Side-chain swaps in a minibinder for a YgiT-type zinc finger protein

The target is a YgiT-type zinc finger domain-containing protein from Alicyclobacillus.

Target sequence: MRHPNTYDIAFKHRLGKEVWNVLELKARLWTHGNTEELLRRAIASYQEPIELEHSACCSRCGQPATERLDTFETNNGVTIDGVPTLVCKHCGNRSWDLLLVGKLEEMVLERPTGTKTTLDEMLTL

Starting minibinder: SREAQRRQLIEQAKGKIRRYKERLRRAIRRGNRAQIEALAEELYELYKFKAYLEDPAASEEIARQREAQKQQILREGYEAARQ

Backbone model:
Amino acid sequence: MRHPNTYDIAFKHRLGKEVWNVLELKARLWTHGNTEELLRRAIASYQEPIELEHSACCSRCGQPATERLDTFETNNGVTIDGVPTLVCKHCGNRSWDLLLVGKLEEMVLERPTGTKTTLDEMLTL
Amino acid sequence: SREAQRRQLIEQAKGKIRRYKERLRRAIRRGNRAQIEALAEELYELYKFKAYLEDPAASEEIARQREAQKQQILREGYEAARQ
């Protein structure tokens, strides 16, 4: 069970006073003082193109590698299209942002084997 | 194949953990508290992800172990940075 007062205190501390004051002011204006709803709306509306890395080095052979959007299959058999994948043309190695794909794995743990989705769909509230 | 990708991800996680542990040692030597905190959080996530890949049926026990490990890293890093 979450403890809202403890969470709110920790979250306010991490944001800092200036950011927290603006958050509360915006919540008063647009969500009836509900800072959680304001954040939900802000995240739902945040959209930017996925930036791909073009100057990385292959973790296997050390040669230059570039990112492209490709299909990632999770350990439990979910297929996710549009995942940034670092591909080495020299040795064919494929590698990922491990914290990104680890979050993807967590998010689909309860989905059946064979489920197909996209990173874009997973980003949508 | 999923098994081949799983093995690849485990190897990538091992390598990244090794590199981040070295970065953590340097951050501790420099007393860089913000970097210590960031690296501890990322190491926690990497260990958790690797543990899941190695034993997907793993329970909340693994997650609890990794949180304790993160807190130990933070305690040791803060103590070293004060010296």
């Amino acid at each position: 069970m979450r403890h809202p007062n403890t969470y709110d205190i920790a979250f306010k501390h991490r944001l800092g006073k200036e950011v927290w004051n603006v958050l509360e002011l915006k919540a008063r204006l647009w969500t009836h003082g509900n800072t959680e709803e304001l954040l939900r709306r802000a995240i739902a509306s945040y959209q930017e193109p996925i930036e791909l890395e073009h100057s990385a080095c292959c973790s296997r052979c050390g040669q230059p590698a570039t990112e492209r959007l490709d299909t990632f299959e999770t350990n439990n058999g979910v297929t996710i299209d549009g995942v940034p994948t670092l591909v080495c043309k020299h040795c064919g190695n494929r590698s990922w942002d491990l914290l990104l794909v680890g979050k993807l794995e967590e998010m689909v743990l309860e989905r059946p084997t064979g489920t197909k989705t996209t990173l874009d769909e997973m980003l949508t509230l | 194949s999923r098994e081949a990708q799983r093995r690849q991800l485990i190897e990538q996680a091992k390598g990244k953990i090794r590199r981040y542990k070295e970065r953590l040692r340097r951050a501790i030597r420099r007393g860089n508290r913000a970097q210590i905190e960031a690296l501890a959080e990322e190491l926690y996530e990497l260990y958790k992800f690797k543990a899941y890949l190695e034993d997907p049926a793993a329970s909340e026990e693994i997650a609890r172990q990794r949180e304790a490990q993160k807190q130990q890293i933070l305690r040791e890093g803060y103590e070293a940075a004060r010296q």

All structures and outcomes here are computed predictions rather than measurements, and real binding may differ.

Q: Trial 1 makes two swaps in the binder's first helix, Q5→L and L9→Y. Both original residues rest against target F72 and W96, and Q5 also hydrogen bonds to the backbone of target E73. What happens?

A: The predicted effect is negative, so the starting sequence remains the working design, the one each trial builds on. The variant has no reliable placement on the target. Leucine cannot make glutamine's hydrogen bond, and tyrosine may crowd the aromatic rings, but this trial cannot separate the two.

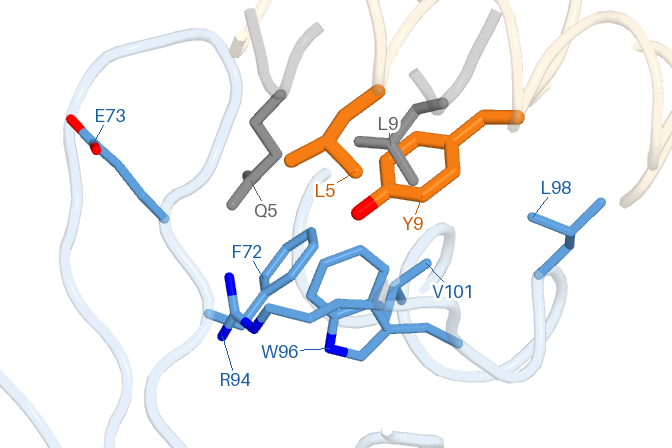
Q5→L and L9→Y, with old side chains in gray, new ones in orange, and target residues including F72, E73 and W96 in blue. Here and below, any dashes link polar atoms that lie close in one sampled model; the text counts only contacts that most of the models share.

Q: Trial 2 pairs Q5→G with E42→V. Binder Q5 touches target F72, E73 and W96, while E42, in the second helix, leans on target L99. How does the pair fare?

A: Its predicted effect is negative, and the binder's position becomes uncertain. Glycine removes the contacting side chain and tends to loosen helices, which is a plausible cause, though the valine may contribute.

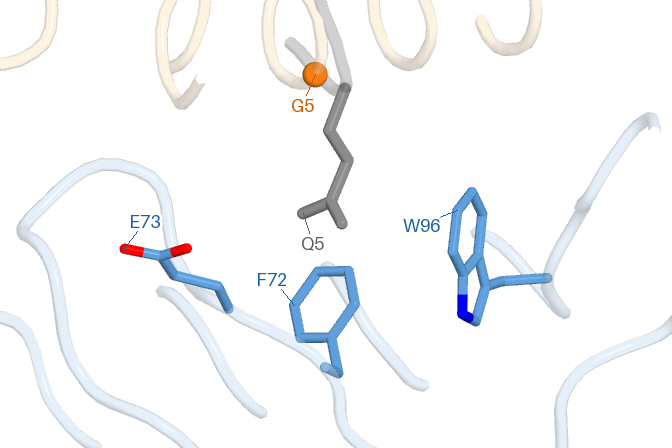
Q5→G beside target F72, E73 and W96.

Q: Trial 3 makes L9→Y alone, replacing the leucine that lies against target F72 and W96. Does an aromatic ring suit these aromatic neighbors?

A: The predicted effect is negative, with no trustworthy bound arrangement. This swap is therefore harmful even without the change at position 5. The space probably fits a compact leucine better than a long ring with a polar tip.

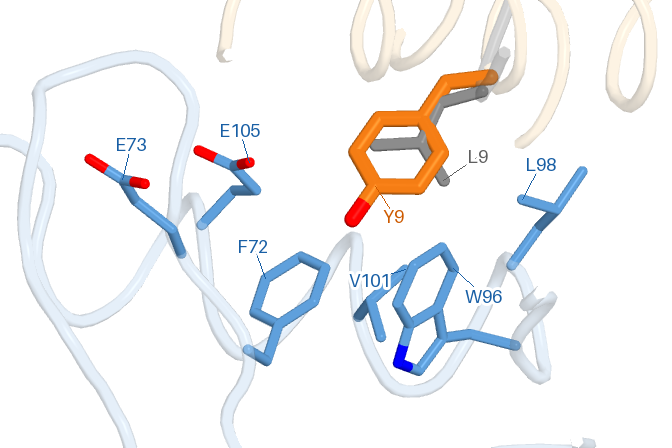
L9→Y among target F72, W96, L98 and V101.

Q: In the binder's second helix, Y52 lies across target N75 and L109. What does Y52→R do in trial 4?

A: The predicted effect is neutral, and the working design keeps Y52. Arginine still meets target L109 and exchanges N75 for E106. Elsewhere, binder R2 loses touch with target G77, and binder Q5 with target F72. Arginine's long carbon stem may stand in for part of the ring.

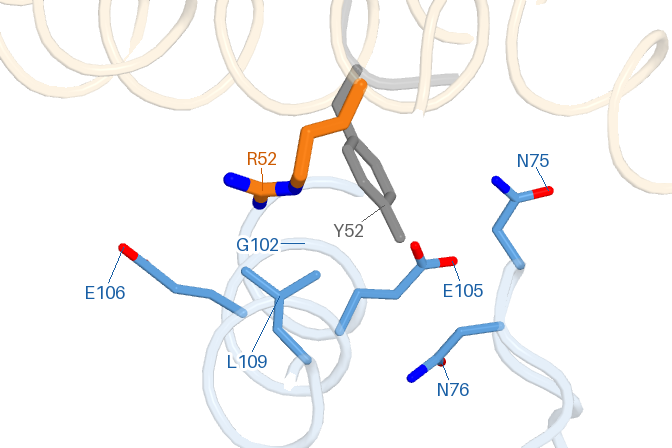
Y52→R near target N75, E106 and L109.

Q: Binder P56, in the third helix, only grazes target N75. What follows from P56→G in trial 5?

A: The swap is neutral in the prediction and is not kept. Glycine is just as marginal a neighbor of N75, and a new contact between binder A58 and target L109 brings no evident benefit.

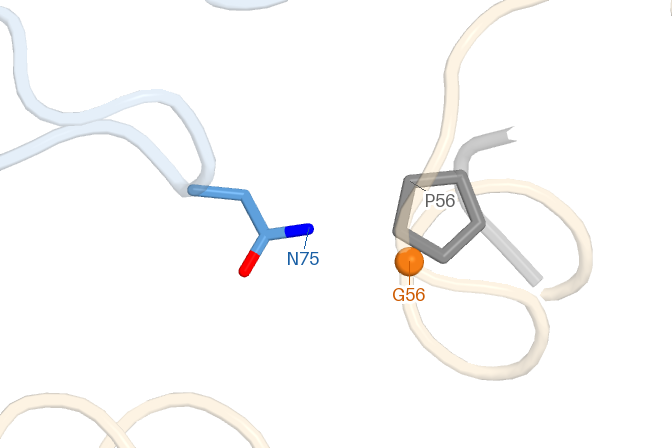
P56→G next to target N75.

Q: Trial 6 combines Q12→I and L53→H. In the first helix, Q12 hydrogen bonds to the backbone of target R94 and touches S95 and L98. In the second, L53 meets target N75. What is the result?

A: The predicted effect is negative, and no clear docking emerges. Isoleucine gives up the hydrogen bond and branches close to the backbone, which helices tend to dislike, while histidine makes position 53 more polar. Either could be responsible.

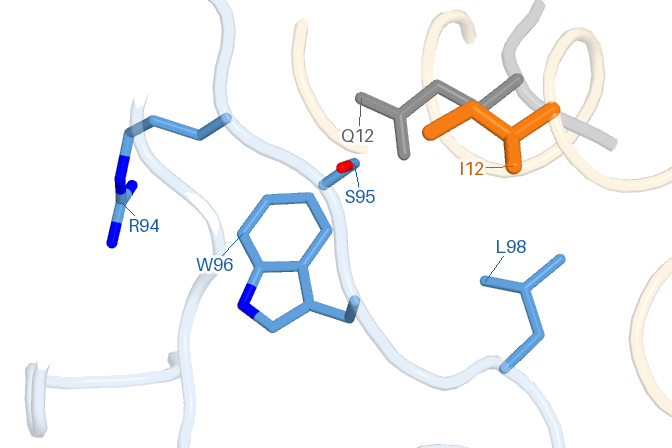
Q12→I with target R94, S95, W96 and L98.

Q: Trial 7 brings Q8→W and F49→H. Binder Q8, in the first helix, hydrogen bonds to target N93, and F49, in the second, covers V101, G102 and E105 on a target helix. How do the new rings do?

A: Together they have a negative predicted effect, leaving the complex poorly defined. Target G102 has no side chain, so it offers a flat patch that the smaller, more polar histidine may cover less well. The bulky tryptophan could also interfere.

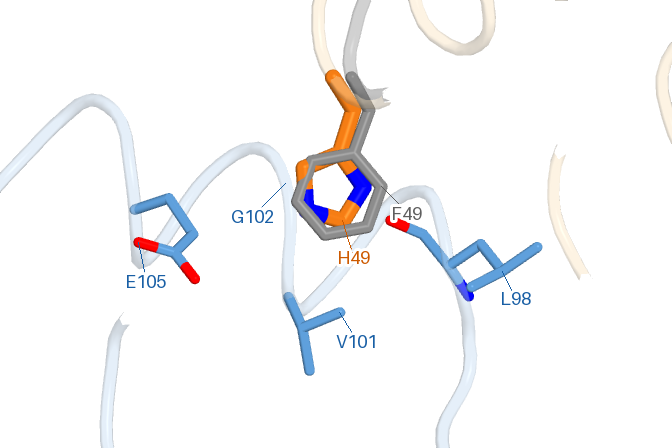
F49→H over target L98, V101, G102 and E105.

Q: Trial 8 adds two charges, A13→E in the first helix and P56→R in the third. The old residues only brush target L98 and N75, respectively. Does that matter?

A: The predicted effect is negative, and the binder cannot be placed with confidence. A glutamate beside the greasy target L98 may be costly, but there are no dependable contacts to show which swap matters.

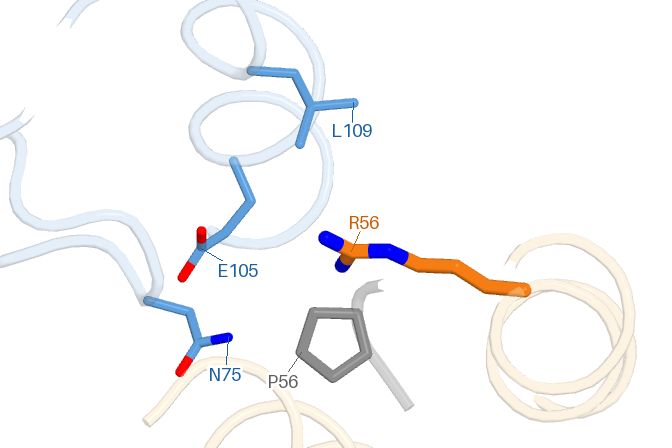
P56→R near target N75, E105 and L109, with the variant laid onto the earlier design's pose.

Q: Trial 9 makes the single swap Q12→F, where glutamine bonds to the backbone of target R94 and sits against S95 and L98. What does a large nonpolar group do here?

A: It has a negative predicted effect and yields no convincing bound structure. Phenylalanine sacrifices the hydrogen bond, and its rigid ring may fit too poorly to repay the loss.

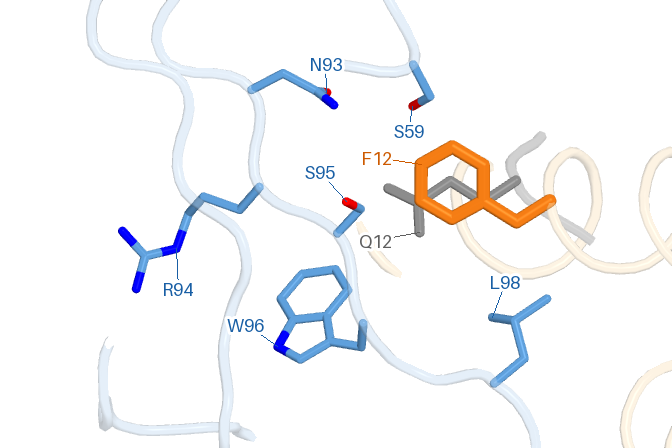
Q12→F beside target R94, S95, W96 and L98.

Q: Trial 10 is F49→Y, which adds a hydroxyl to the binder ring lying on target V101, G102 and E105. What changes?

A: The predicted effect is positive, and Y49 enters the working design. The ring keeps its packing, and the tyrosine now hydrogen bonds to target E105. It seems to suit a flat patch with an acidic group at its edge.

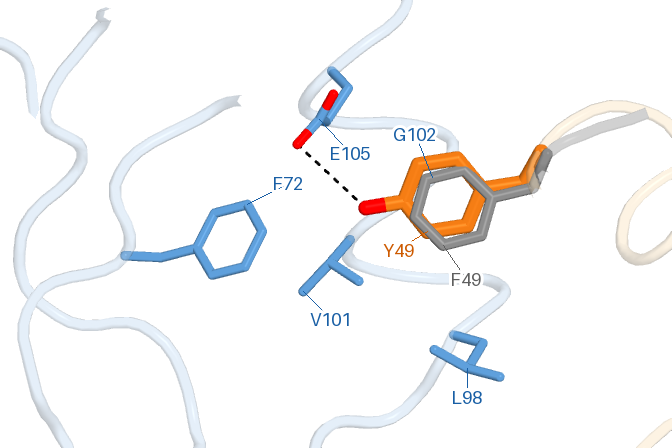
F49→Y against target V101, G102 and E105.

Q: Trial 11 combines Q8→N and E42→Q. Binder Q8 now hydrogen bonds to both target N93 and the backbone of R94, while binder E42 rests on target L99. How do these conservative swaps fare?

A: Their predicted effect is positive, and both are carried forward. N8 keeps only the backbone bond, and Q42 still touches L99. Removing a charge beside a leucine may help, as may bonding through a shorter, less flexible side chain, but neither swap can be credited alone.

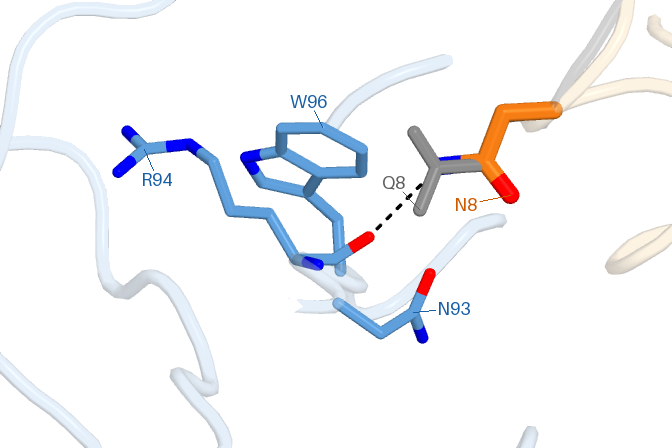
Q8→N near target N93, R94 and W96.

Q: Trial 12 makes Y49→F, taking the hydroxyl back off the ring that covers target V101, G102 and E105. With N8 and Q42 in place, what happens?

A: The predicted effect is strongly negative, so Y49 stays. The variant has no well-defined position on the target. The hydroxyl evidently matters, although its bond to E105 is not seen in the current working design, so that bond may be only part of the explanation.

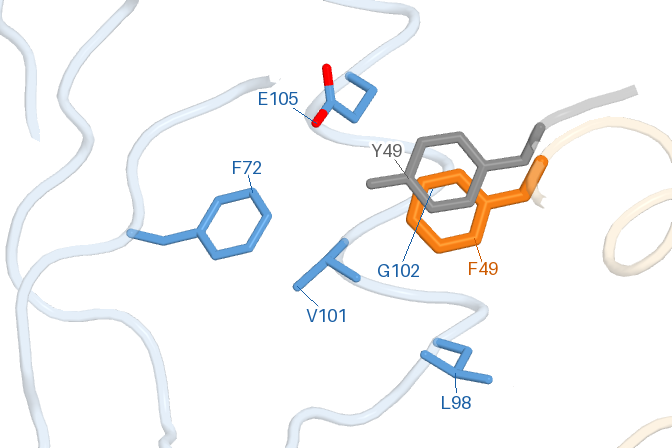
Y49→F with target L98, V101, G102 and E105.

Q: Trial 13 joins E45→L with Y49→H. Binder E45, in the second helix, sits near the like charge of target E106, and Y49 lies on target V101, G102 and E105. What is the net result?

A: The predicted effect is strongly negative, with no credible docking. Any relief of charge repulsion is outweighed. Losing tyrosine is the likelier cause, given trial 12, though the leucine is not cleared.

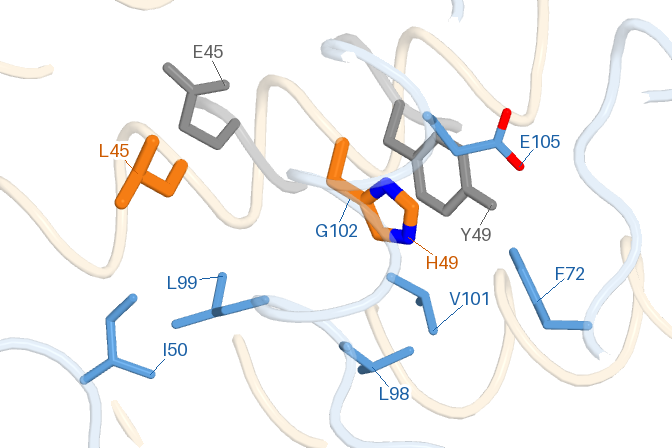
E45→L and Y49→H near target L99, V101, G102 and E105.

Q: Trial 14 leaves Y49 alone and makes E45→F and P56→S. The glutamate is close to target E106, and the proline skims target N75. How does this pair do?

A: The predicted effect is again strongly negative, and neither swap is kept. Yet F45 contacts target L99, G102, K103 and E106, and S56 hydrogen bonds to target N75. Binder R6 and L53 also engage N75, and binder K16 forms a salt bridge with target E53. These added contacts do not explain the outcome.

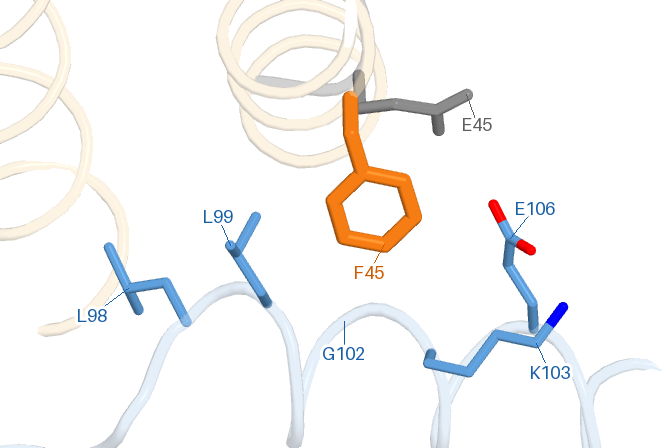
E45→F among target L99, G102, K103 and E106.

Q: The binder's own G77, in the third helix, has no lasting contact with the target. What does G77→A do in trial 15?

A: Its predicted effect is neutral, and glycine stays. Alanine does not engage the target either. It usually stabilizes a helix relative to glycine, but no benefit shows here.

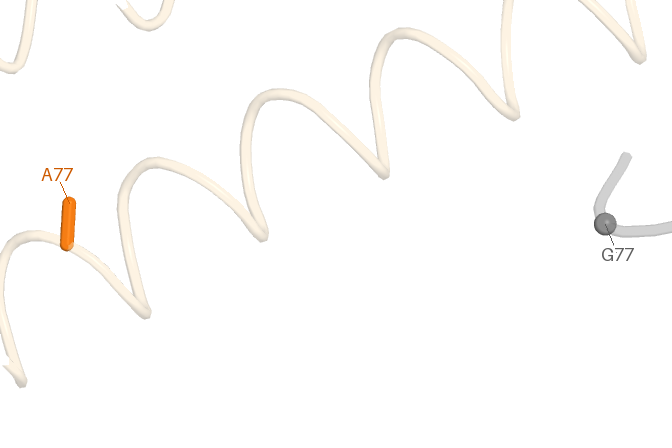
G77→A, with the old binder laid onto the new pose and no target residue near enough to draw.

Q: Trial 16 changes neighbors in the second helix, K48→R and Y49→F. K48 forms a salt bridge with target E106, and Y49 covers target V101, G102 and E105. What comes of it?

A: The pair has a strongly negative predicted effect and is dropped. R48 preserves the salt bridge, F49 covers the same patch plus target L98, and binder Y52 gains contact with target E105. With the packing intact, the missing hydroxyl is the main suspect, although arginine is not tested alone.

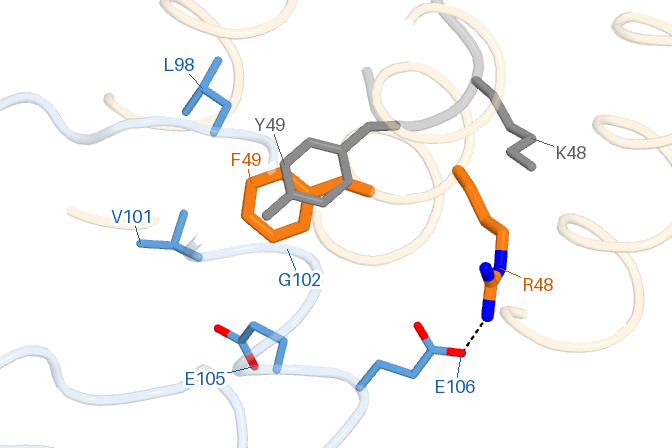
K48→R and Y49→F near target G102, E105 and E106, with the old binder laid onto the new pose.

Q: Trial 17 reverses a charge in the first helix with K16→D. The lysine makes only glancing contact with target L98. What is the effect?

A: The predicted effect is positive, and D16 joins the working design. Aspartate itself hardly reaches L98, but binder Y20 now meets target L99 and binder Y49 meets L98, while binder Q12 loses its bond to the backbone of target R94. The shorter side chain may let the helices settle differently against these leucines, though charge could also play a part.

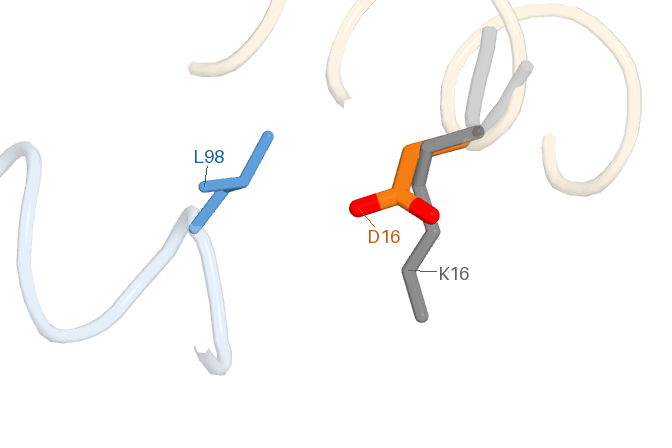
K16→D beside target L98.

Q: Binder E41, in the second helix, forms a salt bridge with target R14. What happens when trial 18 removes its charge with E41→Q?

A: The predicted effect is neutral, so E41 remains. Glutamine makes no consistent contact with the target, which suggests that this salt bridge contributes little.

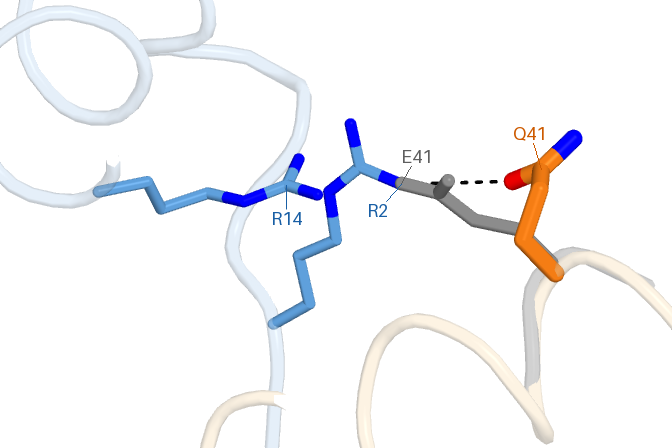
E41→Q with the target's R2 and R14.

Q: Trial 19 makes Q12→L and Q69→F. Binder Q12 now touches target S95 and L98 and hydrogen bonds to the backbone of W96, while Q69, in the third helix, has no regular target partner. How do they fare?

A: The predicted effect is positive, and both swaps are kept. L12 nestles against target S95, W96 and L98, and F69 makes no stable contact. Binder L53 picks up target N75, while binder R2 loses its bond to that residue's backbone. Leucine may fit where isoleucine and phenylalanine seemed not to, but those were tried in an earlier design, and an indirect contribution from F69 cannot be excluded.

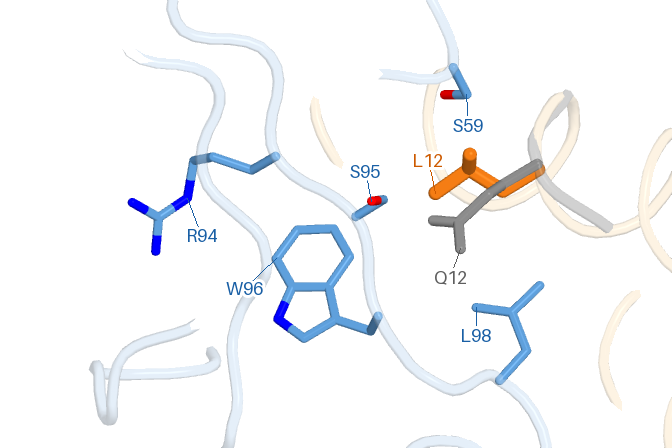
Q12→L against target S95, W96 and L98.

The best design overall carries Q8→N, Q12→L, K16→D, E42→Q, F49→Y and Q69→F. Their combined predicted effect relative to the start is strongly positive, and the interface is modelled with confidence.

Best design: SREAQRRNLIELAKGDIRRYKERLRRAIRRGNRAQIEALAEQLYELYKYKAYLEDPAASEEIARQREAFKQQILREGYEAARQ

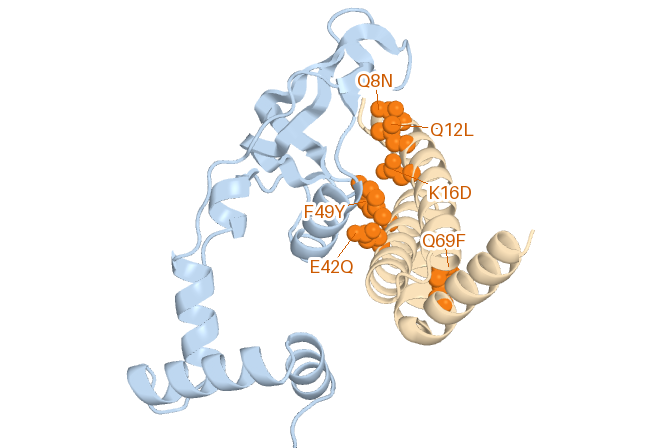
The whole complex, with the target in pale blue, the binder in pale orange and side chains that differ from the start as orange spheres.

The predictions favor a binder that holds this target with its first two helices. The clearest preference is for tyrosine at position 49, with its ring over target L98, V101 and G102 and its hydroxyl within reach of E105. Around it, binder Y20, Q42 and L46 gather on target L99, K48 pairs with target E106, and Y52 and L53 meet target N75. Position 52 also tolerates arginine.

Along the first helix, the favored design puts medium-sized nonpolar side chains on the target's hydrophobic surface, with L9 on target F72 and W96, and L12 on target W96 and L98. Polar groups complete the fit: binder Q5 and N8 bond to the target backbone at E73 and R94, and binder R2 forms a salt bridge with E73. At position 16, aspartate is preferred to lysine.

The predictions argue against losing the hydroxyl at binder position 49, and against tyrosine at 9 or phenylalanine at 12. Replacing Q5 or making position 45 hydrophobic also looks unfavorable, though both were tried only alongside other swaps. Extra contacts alone are a poor guide, since a variant can touch more of this target and still be predicted to fare much worse.